# Substitutions in a minibinder against a DUF4398 domain-containing protein

The target is a DUF4398 domain-containing protein, or possibly one domain of it, from an unclassified Candidatus Tectomicrobia bacterium.

Target sequence: MGTKMKKIWVVSFLSVSLGLLGGAPAFAQSCVDFIARMKTAAPGVEDKAAQKDVQEAIVRAEDQLKQFQYVDCVGTAKKALLAAEKK

The binder has 86 residues and starts as: NPITKEDLLRILREKPPREGVREAVRLLAENVEEMEEEDVFRVIDAMARTLKRDVEERGLLEEFREELTSAPTVMKKLAVILRFAQ

The predicted pose of the binder on its target:
Amino acid sequence: MGTKMKKIWVVSFLSVSLGLLGGAPAFAQSCVDFIARMKTAAPGVEDKAAQKDVQEAIVRAEDQLKQFQYVDCVGTAKKALLAAEKK
Amino acid sequence: NPITKEDLLRILREKPPREGVREAVRLLAENVEEMEEEDVFRVIDAMARTLKRDVEERGLLEEFREELTSAPTVMKKLAVILRFAQ
Repeated sequence: MGTKMKKIWVVSFLSVSLGLLGGAPAFAQSCVDFIARMKTAAPGVEDKAAQKDVQEAIVRAEDQLKQFQYVDCVGTAKKALLAAEKK
Repeated sequence: NPITKEDLLRILREKPPREGVREAVRLLAENVEEMEEEDVFRVIDAMARTLKRDVEERGLLEEFREELTSAPTVMKKLAVILRFAQ
């Protein structure tokens, strides 16, 4: 019984096929989650220019969300979080 | 020849919104196994964007957004899109 639960998680982790088992990335949900992560991270960014860059990325990602540009939204957020972590 | 993201985006630009989306859904569903994951989702985004004004004029934009974002798989997202394109 416990082995079956691990198999299920491993299959979900290894699923790269779209539409096969329902394990495909959810860009829309990821967009929402990454926007929240940027909002949480922004106050802790010590460099003021980097903090402003994160704030601008939040605005851009929220507009992308409204326009159904979910893939672009995730890209915007990932780039901003990565850049902020390096600072 | 395999269908590409660019072929599907062209259909969405050249046809009336509902008709173009219905055609693109069918073609994407038939070819999803042979397309890159990012390309599939960029076409899904484009389909939703193509329907946006039509769905908004029907007073259904927030329902459409919620159902689309909550659908957990590509095939379920396509079913949502197809239903709103009827």

The starting site comprises target residues A24 to A28 and L65 to D72, a mixture of loop and helix met by the binder's third and fourth helices. All structures and binding effects described here are computational predictions, not measurements. Every substitution is made in the binder, and each mutant is compared with the parent sequence, meaning the best design so far.

## 1. L61Q/P72D

How does L61Q/P72D look for predicted binding?

Result: Poor; it deteriorates sharply, with no reliable bound arrangement. Binder L61, in helix 4, rests against target F68, while loop residue P72 only grazes target G22 and A24. Glutamine may suit the aromatic ring less well than leucine, and aspartate adds charge while freeing the loop, but their effects cannot be separated.

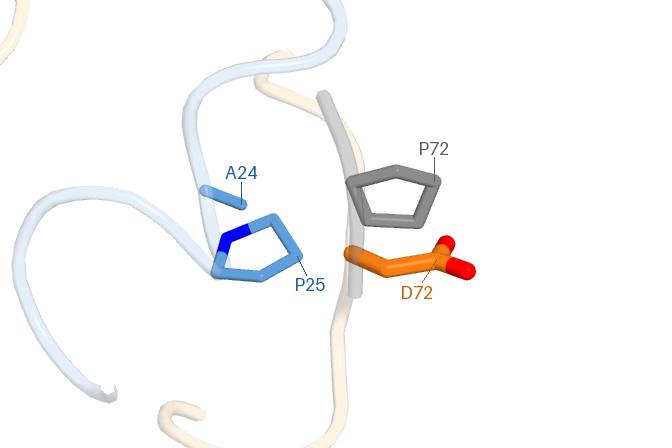
P72D near target A24 and P25, with the old side chain gray, the new one orange and target residues blue. In every panel, a dashed line is a polar contact in that particular model; the text counts only contacts that most of the models share.

## 2. K77Q

Might the K77Q mutant be expected to bind the target more poorly?

Result: Yes, much poorer binding is expected. Binder K77, in helix 5, has no consistent target contact. The uncharged glutamine meets target S30, but the binder sits differently on the target. That added contact does not explain the decline.

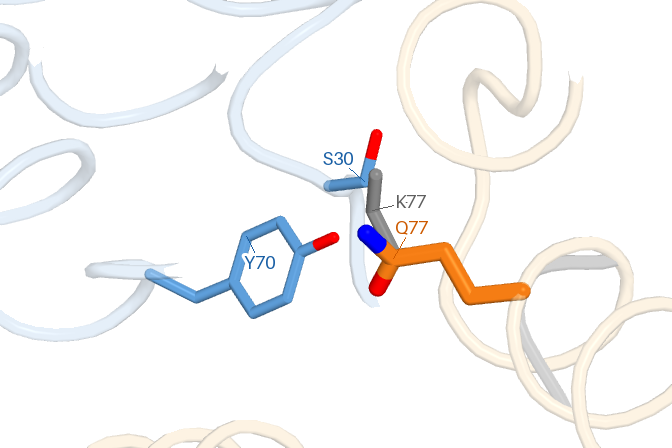
K77Q with target S30 and Y70.

## 3. E37P/F64I/R65K

Assess whether E37P/F64I/R65K damages predicted binding.

Result: It does, severely, and the complex becomes uncertain. In the parent sequence, binder E37 lies against target P25, binder F64 and R65 flank target F68, and R65 hydrogen-bonds to the backbone of target L65. Proline can disturb helix 3, isoleucine lacks a ring, and lysine offers fewer hydrogen-bond donors. Any of these could contribute.

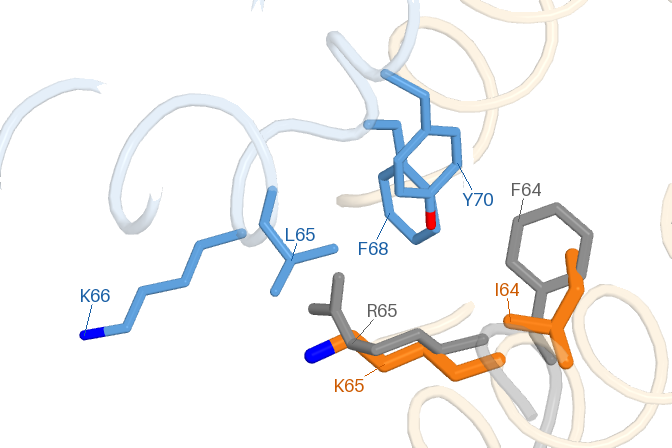
R65K and F64I with target L65, K66, F68 and Y70.

## 4. A48V

Summarise the predicted binding consequence of A48V.

Result: Greatly reduced binding, with no dependable placement on the target. Binder A48, in helix 3, presses its methyl group against target F68. Valine is also nonpolar, so the likely trouble is its branched bulk where there seems to be little room.

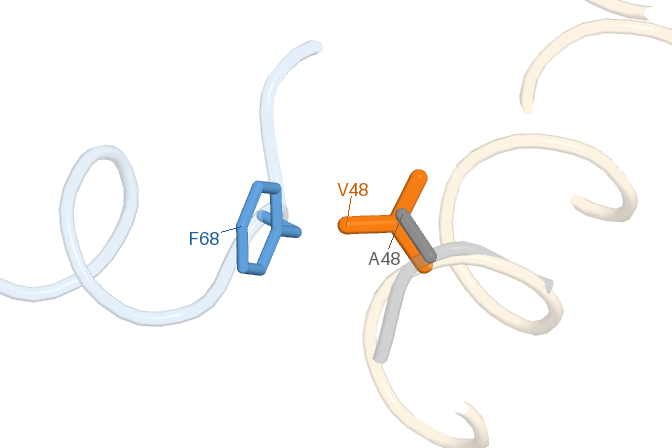
A48V beside target F68.

## 5. A48D

Does A48D reduce the binder's predicted affinity?

Result: Yes, it reduces it drastically, leaving no convincing complex. Aspartate is larger than alanine and would put a negative charge against the ring of target F68. Together with A48V, this suggests that the position needs to be small and probably nonpolar.

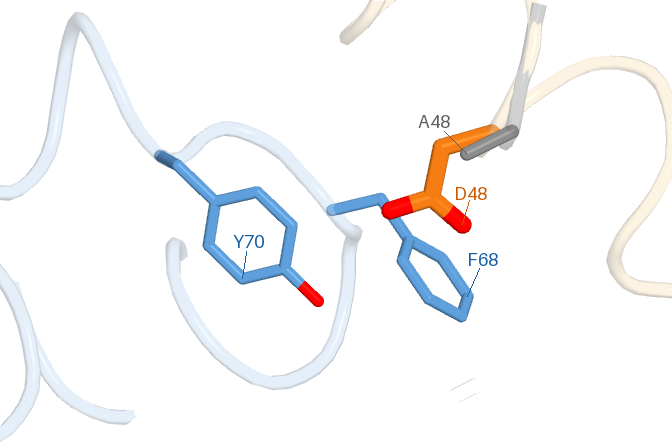
A48D with target F68 and Y70.

## 6. R42A/D45Q

Classify the modelled effect of R42A/D45Q on affinity: enhancing, neutral or detrimental?

Result: Strongly detrimental; the binder finds no settled position. In helix 3, R42 lies against target V71 and forms a salt bridge with target D72. Binder D45 contacts target F68, Q69 and Y70 and hydrogen-bonds to the backbone of Y70 and V71. Alanine cannot make the salt bridge, and the longer, neutral glutamine may miss the backbone. Either loss could be responsible.

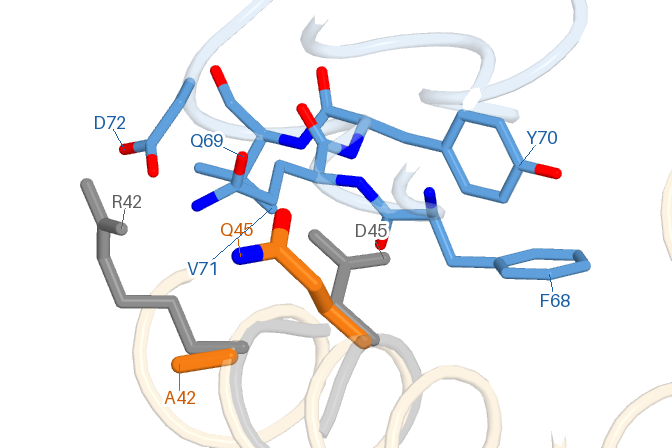
D45Q and R42A with target residues F68 to D72.

## 7. T69A

How does T69A look for predicted binding?

Result: Promising; binding improves, and this mutant becomes the parent sequence. Binder T69, in helix 4, sits against target A28 and Y70, whereas alanine only brushes A28. Alanine generally favors helices more than threonine does, but the reduced contact itself offers no explanation for the gain.

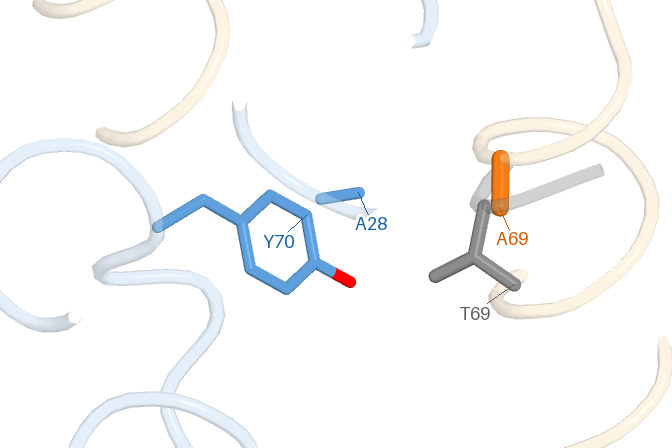
T69A with target A28 and Y70.

## 8. A69F/S70N

Might A69F/S70N be expected to bind more poorly?

Result: No; it should bind better, and both substitutions are carried forward. Where alanine hardly reaches target A28, phenylalanine covers target A28, Q29 and V32. Binder position 70 goes from no lasting contact to a light touch on target I8, and the binder shifts. The wider nonpolar contact plausibly helps, though asparagine may share the credit.

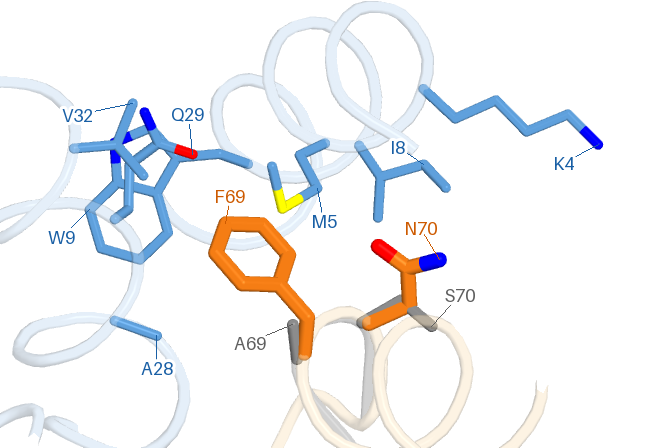
A69F and S70N with nearby target residues, including I8, A28, Q29 and V32.

## 9. A48Y/R49G

Assess whether A48Y/R49G damages modelled binding.

Result: It does; binding suffers heavily and no trustworthy complex emerges. Tyrosine puts a large ring where binder A48 meets target F68, consistent with the crowding inferred earlier. Glycine also removes the side chain that binder R49 lays against target Q69 and may loosen helix 3, so tyrosine cannot be blamed alone.

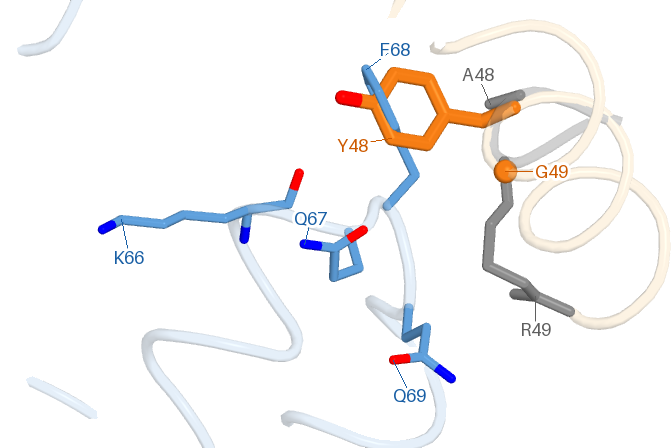
A48Y and R49G with target K66, Q67, F68 and Q69.

## 10. E33D/E66D

Summarise the expected binding consequence of E33D/E66D.

Result: Essentially unaltered binding, so the parent sequence stays. Binder E33, in helix 2, loses a faint contact with target L20, and position 66, in helix 4, has no steady contact either way. The binder shifts, but shortening these peripheral side chains while keeping their charge seems to matter little.

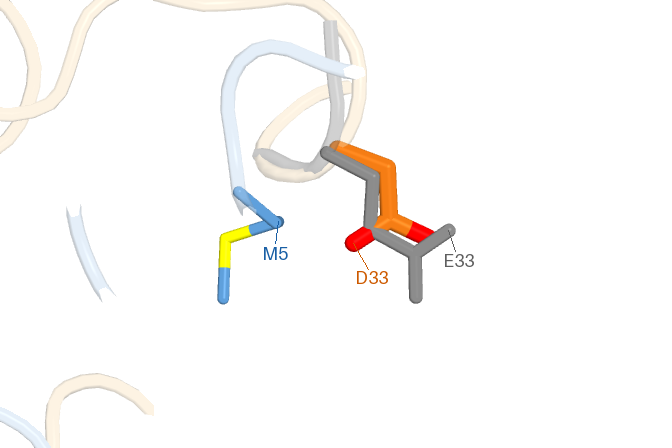
E33D with target M5.

## 11. E38M/E62P/N70S

Does E38M/E62P/N70S reduce predicted affinity?

Result: Yes, it reduces it. Methionine at binder position 38 keeps the contact with target V71 and adds target F27. Position 62 stays clear of the target, serine at 70 gives up the slight touch on target I8, and the binder moves. Proline in helix 4 or the loss of asparagine may outweigh the extra nonpolar contact, but no substitution is isolated.

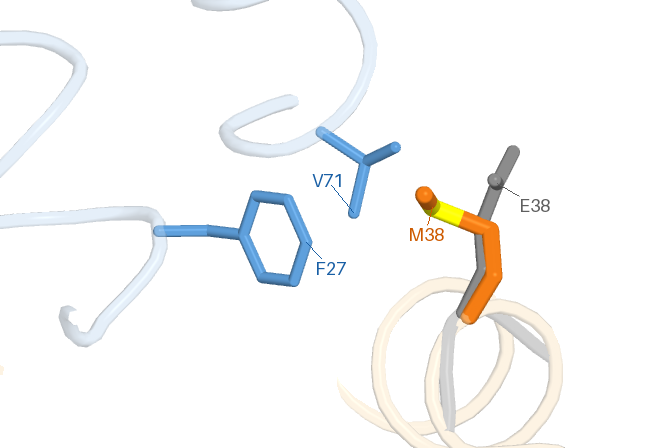
E38M with target F27 and V71.

## 12. D45N/E66P

Is the predicted effect of D45N/E66P on affinity enhancing, neutral or detrimental?

Result: Highly detrimental, with no reliable docking. Asparagine resembles binder D45 in size but lacks its charge, which may weaken the hydrogen bonds to the backbone of target Y70 and V71. Binder E66 has no regular target contact, yet proline there could distort helix 4 right beside R65. Both explanations remain open.

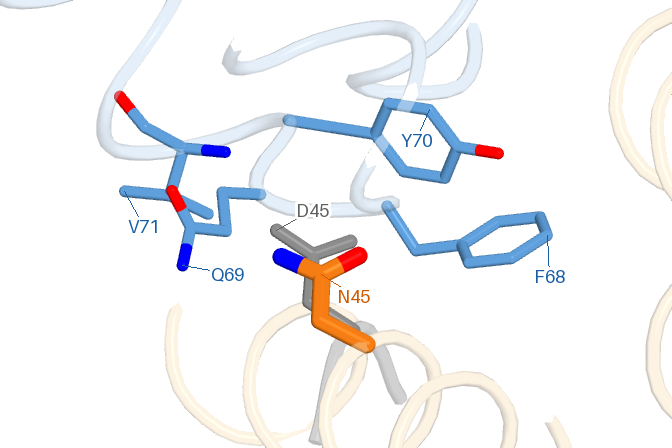
D45N with target F68, Q69, Y70 and V71.

## 13. P72G

How does P72G look for predicted binding?

Result: Unremarkable, with binding about unchanged, and it is not adopted. Proline in this binder loop skims target A24; glycine skims target P25 instead as the binder shifts. A more flexible loop appears tolerable, but here it gains no substantial contact.

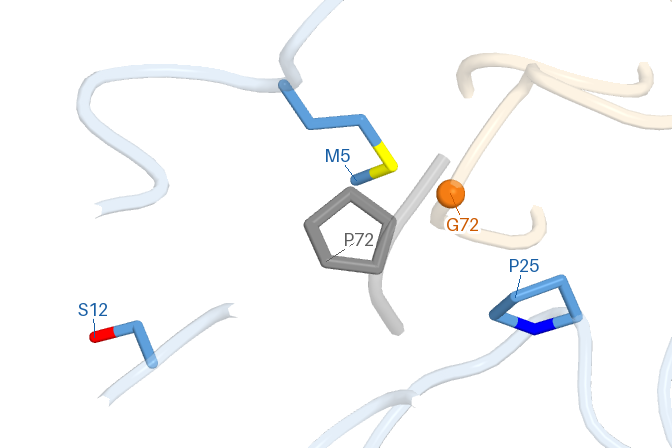
P72G with target M5, S12 and P25.

## 14. R65G/F69Y

Might R65G/F69Y be expected to bind more poorly?

Result: Yes, far more poorly, and its position on the target is uncertain. In the parent sequence, binder R65 rests on target F68 and hydrogen-bonds to the backbone of target K66. Glycine strips away that side chain and may weaken helix 4. Tyrosine adds a hydroxyl where binder F69 meets target A28, Q29 and V32. Losing arginine looks the larger change, but neither is tested alone.

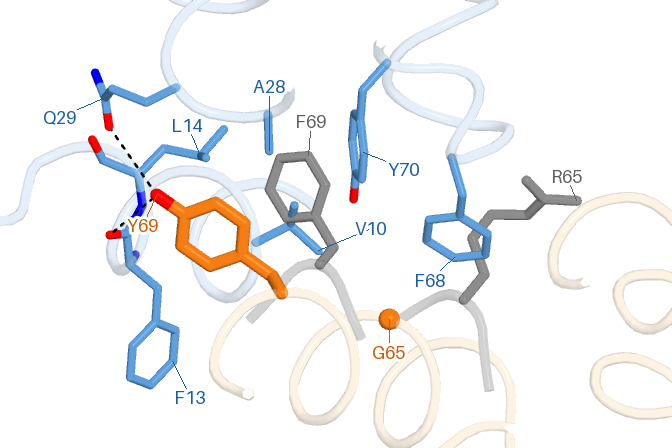
F69Y and R65G with nearby target residues, including A28, Q29, F68 and Y70.

## 15. M75L

Assess whether M75L damages predicted binding.

Result: It doesn't; binding is roughly stable, and the parent sequence is kept. The binder shifts, but neither methionine nor leucine at this helix 5 position contacts the target consistently. Exchanging similar nonpolar side chains there probably leaves the interface little affected.

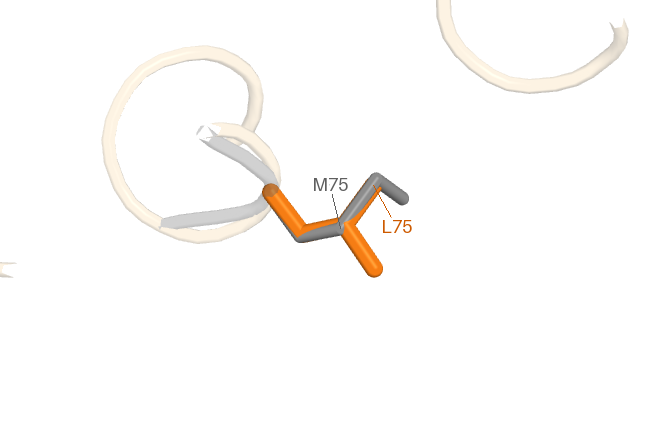
Close-up of M75L, with no target residue near enough to draw.

## 16. E33K/A48I

Summarise the modelled binding consequence of E33K/A48I.

Result: Sharply reduced binding, without a credible complex. Lysine reverses the charge of binder E33, which only grazes target L20. Isoleucine brings branched bulk to binder position 48, against target F68. Since the smaller valine is already harmful by itself, isoleucine is the likelier cause, although lysine may contribute.

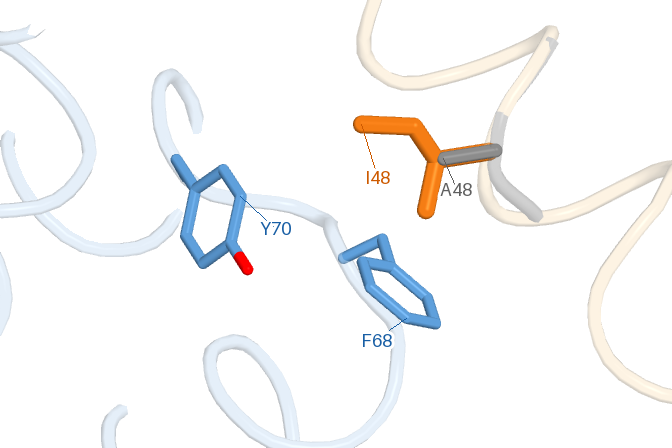
A48I with target F68 and Y70.

## 17. F69T/P72G/K77Q

Does F69T/P72G/K77Q reduce predicted affinity?

Result: No, it raises it, and all three substitutions are kept. Threonine at binder position 69 retains target A28 and V32 but not Q29. G72 replaces proline's marginal contact with a backbone-to-backbone hydrogen bond to target A26. Q77, unlike the lysine before it, lies against target A26 and hydrogen-bonds to the backbone of target A28.

As the binder shifts, its A29 gains target F13, and its E37 and F41 gain target L21. Binder E38 leaves target V71, D45 leaves target F68, and R49 leaves target Q69. Alone, P72G is neutral and K77Q is very harmful in the starting sequence, so the gain probably depends on the combination and its background.

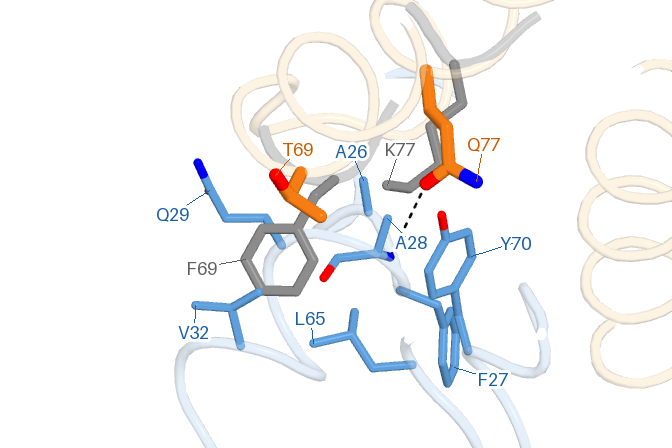
F69T and K77Q with target residues including A26, F27, A28 and V32.

## What this target wants

The best design overall is mutant 17, which has a confidently modelled interface and is predicted to bind far better than the start. Position 69 has returned to threonine, leaving S70N/P72G/K77Q as the net change.

Final sequence: NPITKEDLLRILREKPPREGVREAVRLLAENVEEMEEEDVFRVIDAMARTLKRDVEERGLLEEFREELTNAGTVMKQLAVILRFAQ

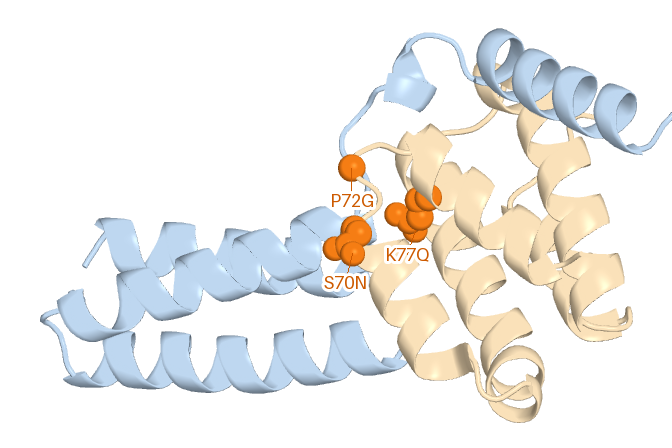
The whole final complex, with the target pale blue, the binder pale orange and side chains that differ from the start as orange spheres.

The predictions favor enclosing target F68 with a small alanine at binder position 48, nonpolar F64 and L68, and the long side chains of R49, K52 and R65. Nearby, they favor keeping binder D45 for the backbone of target Y70 and V71, R42 for the salt bridge to target D72, and R65 for the backbone of target K66, though these three are only changed alongside other positions.

The best model also holds target G22 to Q29 through backbone hydrogen bonds involving binder N70, G72, V74, M75 and Q77. Nonpolar binder residues V32, F41, M75, L78 and L82 cover the target's hydrophobic helix, including V10, L14, L18 and L21. The preferred side chain at binder position 69 appears to depend on its surroundings.

The predictions most clearly disfavor bulk or negative charge at binder position 48. Every mutant that puts proline or glycine into helix 3 or 4 also fares worse, although each carries other substitutions too.